Q: What are the starting sequences, and how does the binder sit?

A: The target is a CUB domain-containing protein from Euteleosteomorpha, possibly just one domain of it: MSVFSIGSEFCFRNFTSPSGVIESPGFPDKYPHNLECSYIIITPPHMDVTLTFLTFDLENDPLLSGEGDCKYDWLDVWDGLPQVGPLIGRYCGTKIPPEIKSSSGLLSLSFHTDMAVAKDGFSARYNMTHKEVSDSK

The binder is a nanobody: QVQLVESGGGLVQPGGSLRLSCAASGFILSLYDVNWYRQVPGQGLEWVTSIDYDGDTYYADSVKGRFTVSRDNPKSTVSLQMNSLKPEDTGVYYCMAVNFDIEGDVHWGQGTQVTVSS

Computed backbone of the complex, before any changes:
Amino acid sequence: MSVFSIGSEFCFRNFTSPSGVIESPGFPDKYPHNLECSYIIITPPHMDVTLTFLTFDLENDPLLSGEGDCKYDWLDVWDGLPQVGPLIGRYCGTKIPPEIKSSSGLLSLSFHTDMAVAKDGFSARYNMTHKEVSDSK
Amino acid sequence: QVQLVESGGGLVQPGGSLRLSCAASGFILSLYDVNWYRQVPGQGLEWVTSIDYDGDTYYADSVKGRFTVSRDNPKSTVSLQMNSLKPEDTGVYYCMAVNFDIEGDVHWGQGTQVTVSS
Repeated sequence: MSVFSIGSEFCFRNFTSPSGVIESPGFPDKYPHNLECSYIIITPPHMDVTLTFLTFDLENDPLLSGEGDCKYDWLDVWDGLPQVGPLIGRYCGTKIPPEIKSSSGLLSLSFHTDMAVAKDGFSARYNMTHKEVSDSK
Repeated sequence: QVQLVESGGGLVQPGGSLRLSCAASGFILSLYDVNWYRQVPGQGLEWVTSIDYDGDTYYADSVKGRFTVSRDNPKSTVSLQMNSLKPEDTGVYYCMAVNFDIEGDVHWGQGTQVTVSS
């Protein structure tokens, strides 16, 4: 899957290992300007995936405080393919996003940065675990 | 060139059948697990069925007993036989091939429309 936008830098990664770390470009240094990055985690049908953010610092307008209210840089998390959805959440600022769980076999992240102020970015770990078996009680 | 292409979609009445095909070129499909997903526009992808490289099959509860996935490695194809179709089976069906032995080794199809409607 490729992104074709003039004036932006693009990155794309598929993740198929049972666990891994997803980081903004340049982490732990500040992320580059004008990024459009996609990260797709593909899980086997008998497994769930959990995404846990370790660090998170994306530029946002200090006057905006609403959840998902991002103006400059943001990370979108999709239960599925990017821009196809559904969207689980849009995250920016310094608050660590909540842990995200998915059972659909696809979990993706879309990272957008603008031309201005960059921050330290993000680091997240994902782990795949076997889907829960029916309770016997 | 590397491609994974779905075919066999169409319009069918409830209770009818369709057979989807997922054909690979430019890579060795026998090394890959193959997954089918479906999507109604504006909603997430729903996993439908999988067939691993060994030929073991897995089905979502909603399609179990009605759908059958199979592979024909010499022809580099995977087929999805869909019987007793219901309106809720309507969607765009995507196949995806993944080789879990090689990090990030994934190929997506472009999708084929299935419409179950009177």

Numbering is sequential along each chain, not an antibody scheme. All structures and binding effects here are computed rather than measured.

The binder's CDR3 lies along target N14, T16 and S17, hydrogen bonding through E103 and G104, and also reaches target I42 and P44. Framework residues Y37, Q39, L45 and W108 cover the target's hydrophobic L81, V84 and L106, while W47 rests on target P45.

Q: What does the first trial, Y53K/E103Q, do?

A: The predicted effect is positive, making this the current lead. Position 53 in CDR2 has no steady contact before or after. Q103 keeps the glutamate's hydrogen bonds to target T16 and S17, adds bonds to the N14 backbone and T16 side chain, and packs against F15. Binder F100 also gains target I42. An amide can donate as well as accept hydrogen bonds, which may suit this exposed backbone, though neither substitution is tested alone.

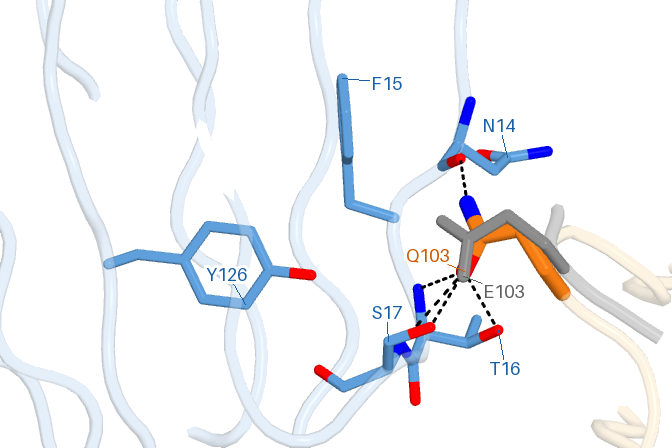
E103Q beside target N14, F15, T16, S17 and Y126, with the old side chain gray, the new one orange and target residues blue. Only one of the repeated predictions is pictured each time, with dashes for its possible hydrogen bonds; the description keeps to bonds found in a majority of the models.

Q: What about Y58E/F100Y?

A: The pair is disfavored by the calculation. In CDR2, Y58 lies against target P45, whereas glutamate only grazes P45 and H46. F100 touches target T16, I42, T43 and P44, and tyrosine keeps just T16 and P44. Either loss could matter.

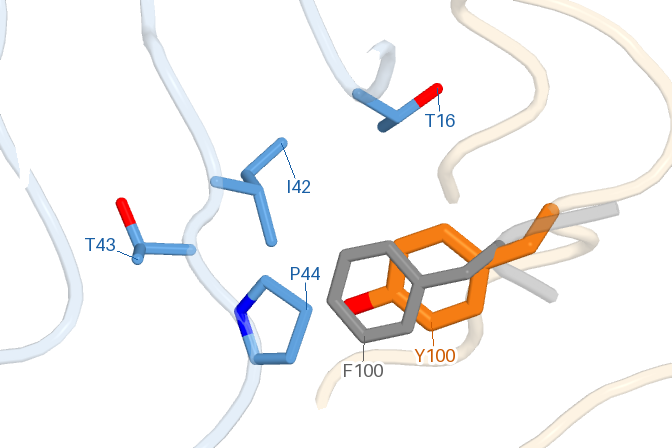
F100Y with target T16, I42, T43 and P44.

Q: And F100M alone?

A: Its predicted effect is negative. Methionine also gives up target I42 and T43, and binder G104 loses its backbone bond to T16. A new bond from binder Q39 to the target V84 backbone apparently does not compensate.

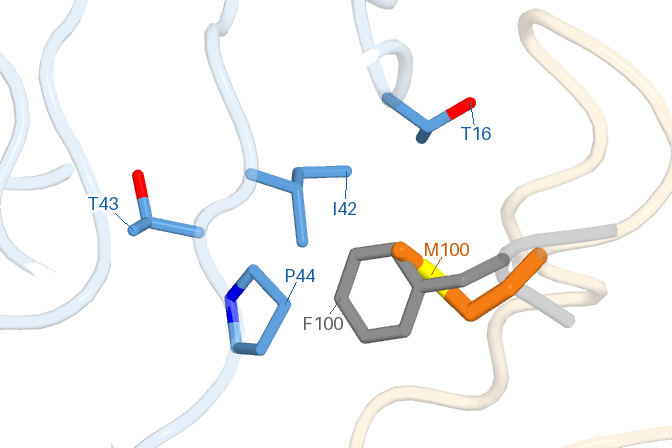
F100M with target T16, I42, T43 and P44.

Q: How does Y58L/Q103K fare?

A: It is strongly disfavored by the calculation, and no reliable binding arrangement emerges. Lysine cannot accept hydrogen bonds as Q103 does along target N14 to S17, but removing the ring against target P45 may contribute too.

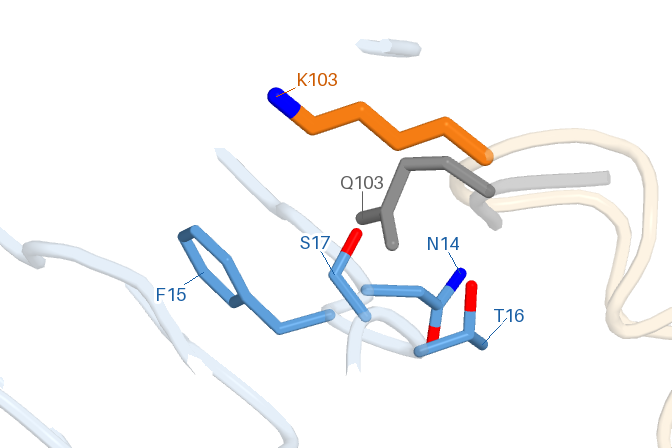
Q103K with target N14, F15, T16 and S17.

Q: What happens with V98A?

A: The predicted effect is strongly negative. This CDR3 valine packs against target T16, while alanine merely brushes I42. The lost methyl groups probably help seat the loop.

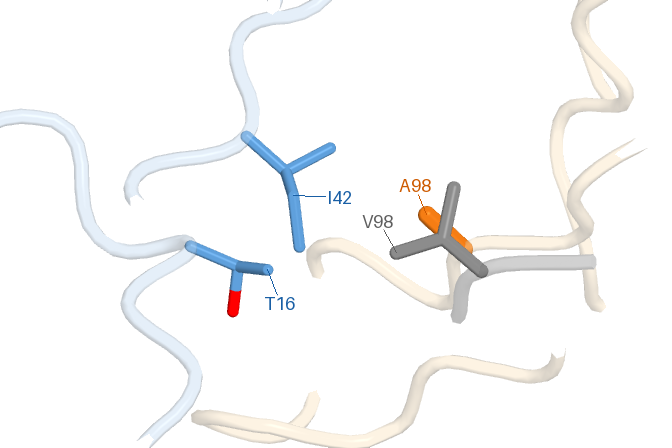
V98A with target T16 and I42.

Q: What about F100D?

A: It is heavily disfavored by the calculation, leaving the placement uncertain. Putting a short, charged side chain by target I42 and P44 would plausibly cost both packing and hydration.

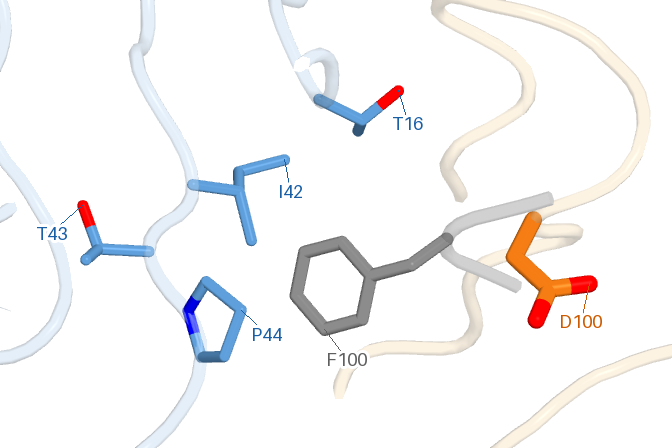
F100D with target T16, I42, T43 and P44.

Q: And S50L, in CDR2?

A: The predicted effect is negative. Leucine touches target P45 just as serine does, but binder Y58 loses its contact there. The branched side chain may displace its neighbor without reaching anything new.

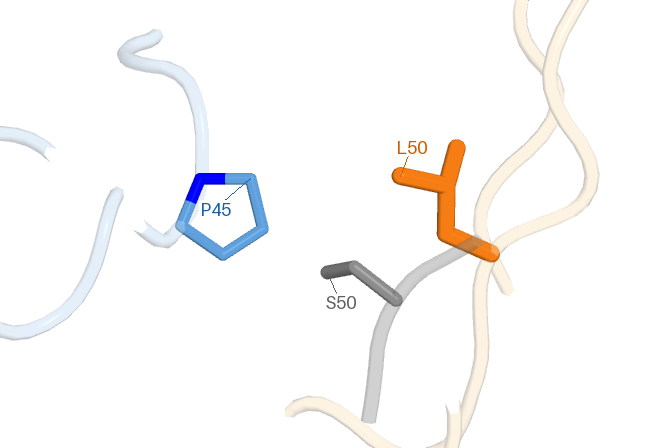
S50L with target P45.

Q: What does Q103F do?

A: It has a large negative predicted effect, with no dependable model of the complex. A phenyl ring cannot reproduce glutamine's side-chain hydrogen bonds to target N14, T16 and S17, a likely explanation.

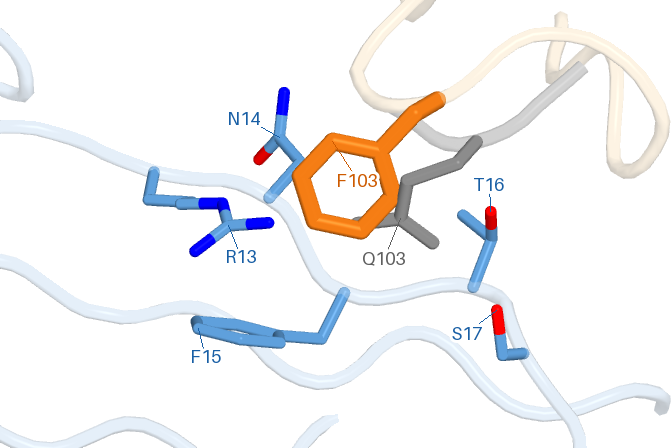
Q103F with target R13, N14, F15, T16 and S17.

Q: How about V98W?

A: The calculation strongly disfavors it and settles on no clear binding mode. Tryptophan may be too large for the space by target T16. Together with the alanine result, this suggests a tight size requirement.

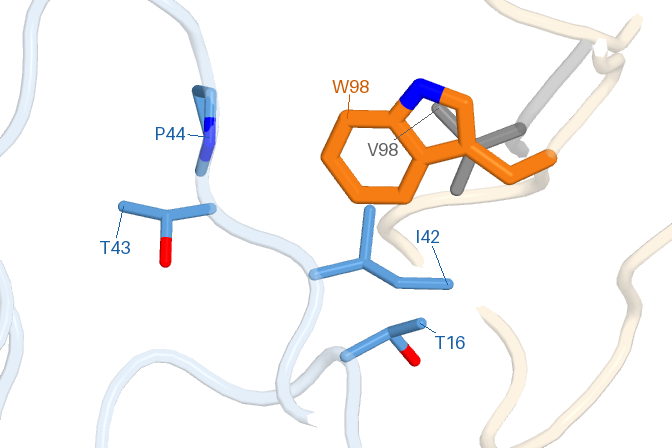
V98W with target T16, I42, T43 and P44.

Q: What comes of Y58F/G104Q?

A: The predicted effect is sharply negative, and the binder's position is unresolved. G104 bonds to target T16 through its backbone, so a side chain might crowd the target or distort the loop. Position 58, by target P45, changes too.

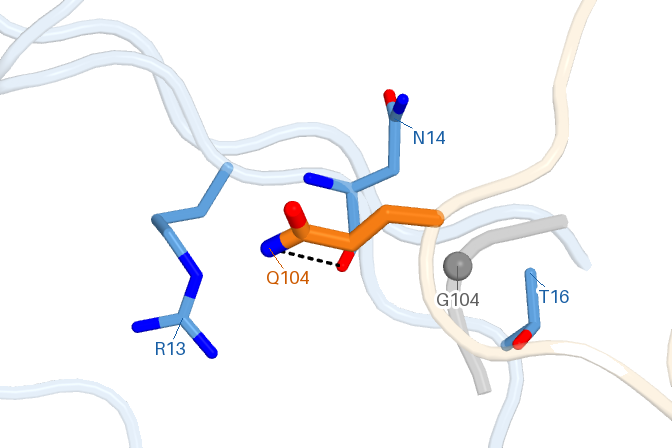
G104Q with target R13, N14 and T16.

Q: And Y58F by itself?

A: The predicted effect is neutral, so the current lead stays. Phenylalanine covers target P45 as tyrosine does, suggesting the hydroxyl is dispensable. That points to G104Q as the trouble in the previous trial.

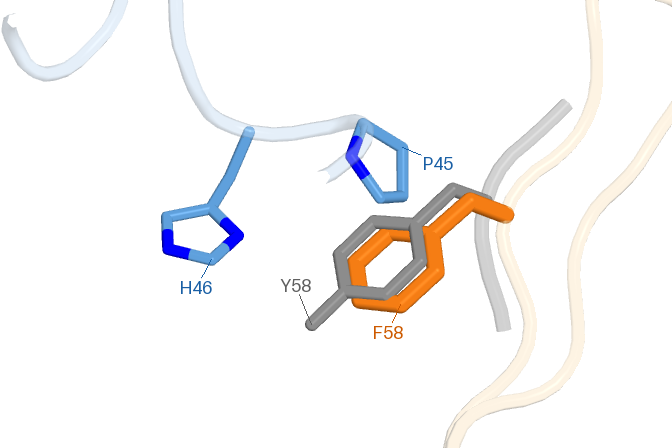
Y58F with target P45 and H46.

Q: What about S50R/Q103M?

A: This pair is strongly disfavored by the calculation and yields no trustworthy arrangement. Methionine removes the amide that bonds to target N14, T16 and S17, while arginine puts bulk and charge by P45. Their shares cannot be separated.

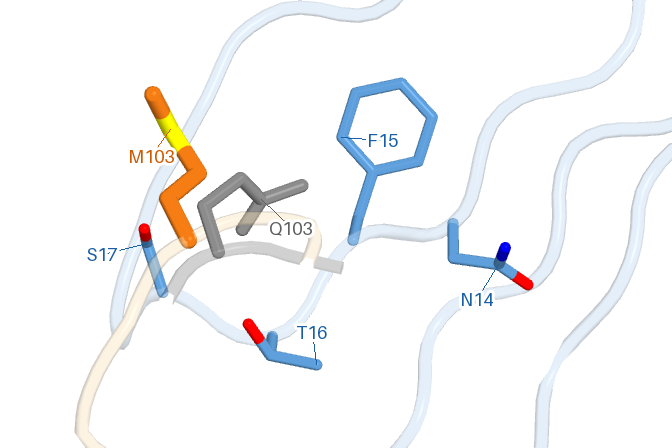
Q103M with target N14, F15, T16 and S17.

Q: What does V106A do?

A: It is favored by the calculation and becomes the current lead. The CDR3 valine touches target N14 and I42. Alanine gives up I42 but keeps N14 and adds a backbone hydrogen bond to it. Binder W108 also bonds to N14, I102 bonds to target T16, and Q103 packs against S17. The smaller residue may let the loop settle closer, although Q103 loses its N14 bond and binder W47 and Y58 leave target P45.

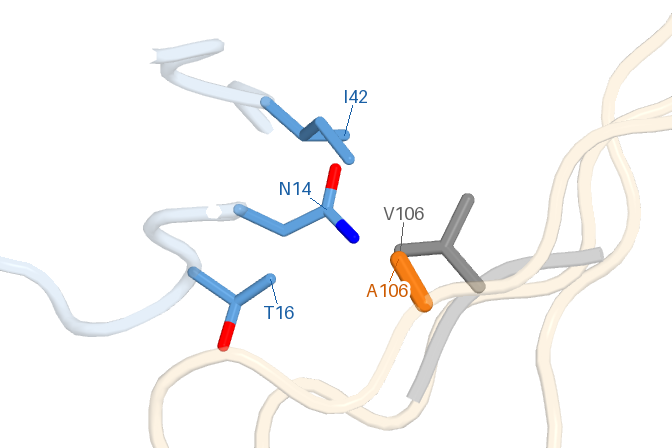
V106A with target N14, T16 and I42.

Q: And M96V?

A: The predicted effect is positive, and the substitution is carried forward. At the base of CDR3, methionine packs against target I42, which valine scarcely reaches. However, binder W47 and Y58 return to target P45, and N99 gains a backbone bond to T16. Q103 loses its bonds to the T16 and S17 side chains, and A106 its bond to N14. Better overall seating is possible, but these mixed changes offer no clear explanation.

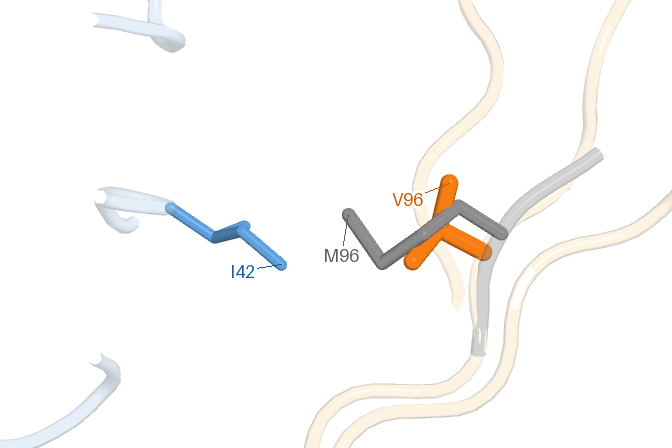
M96V with target I42.

Q: How does S50Y/F100Q fare?

A: The calculation favors it, so both substitutions join the current lead. Y50 extends the serine's contact with target P45 to P44, and aromatic rings stack well on prolines. Q100 keeps only P44 of the phenylalanine's contacts but bonds through its backbone to target S17. Binder Q103 gains a bond to the target S19 backbone and D105 a backbone bond to T16, while Q39 leaves V84. These gains may offset the lost packing, though neither substitution can be credited alone.

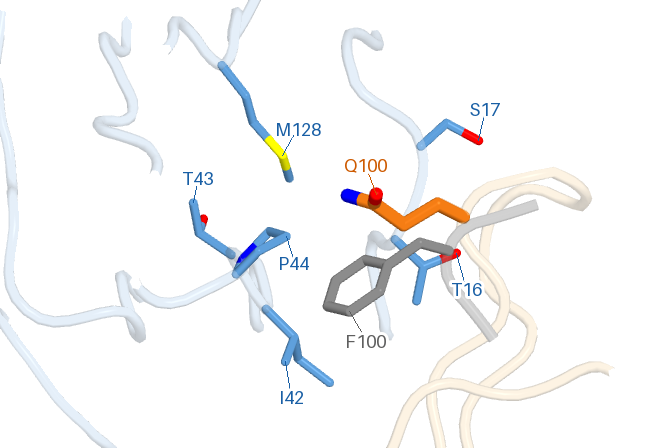
F100Q with target T16, S17, I42, T43, P44 and M128.

Q: What about Y58Q/N99Q?

A: The predicted effect is strongly negative, with no convincing placement. Y58Q removes the ring from target P45 and H46. N99 bonds to target T16 through its backbone, so a longer side chain might act by changing the loop's shape. Either could be responsible.

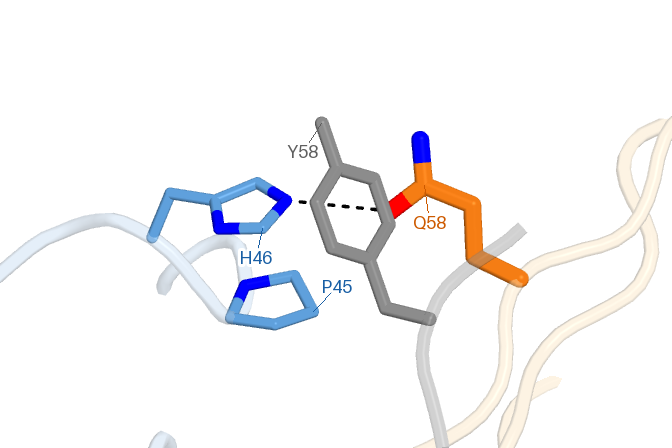
Y58Q with target P45 and H46.

Q: Which design is best overall?

A: The one carrying S50Y/Y53K/M96V/F100Q/E103Q/V106A. It is strongly favored over the start by the calculation, and its interface is confidently modelled: QVQLVESGGGLVQPGGSLRLSCAASGFILSLYDVNWYRQVPGQGLEWVTYIDKDGDTYYADSVKGRFTVSRDNPKSTVSLQMNSLKPEDTGVYYCVAVNQDIQGDAHWGQGTQVTVSS

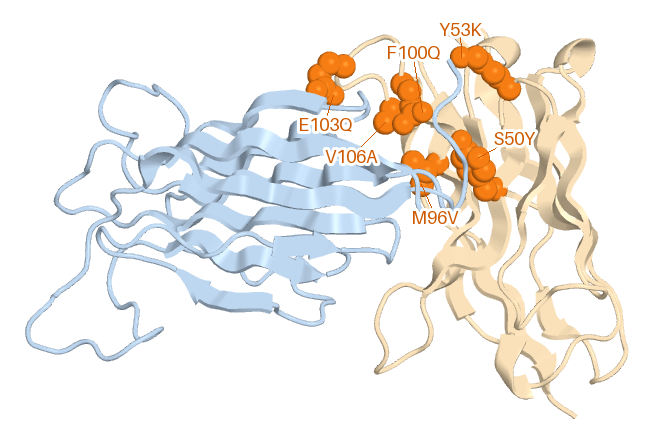
The final complex, with the target pale blue, the binder pale orange and side chains that differ from the start as orange spheres.

Q: What does this target want from a binder?

A: The predictions favor a CDR3 that hydrogen bonds along target T16 and S17, largely through the backbone of binder residues 99, 100 and 102 to 105. They favor glutamine at 103, which ends up also reaching target S19 and Y126, glycine at 104, valine at 96 and 98, and alanine at 106. Aromatic rings at binder 47, 50 and 58 cover target P44 to H46, while framework Y37, L45 and W108 cover L81 and L106. Position 100 suits phenylalanine, or glutamine when paired with Y50.

The predictions argue against much smaller or larger residues at 98, methionine or aspartate at 100, and leucine at 50. Every design that replaces Q103 or G104, or removes the ring at 58, is also disfavored, though most of those carry a second substitution.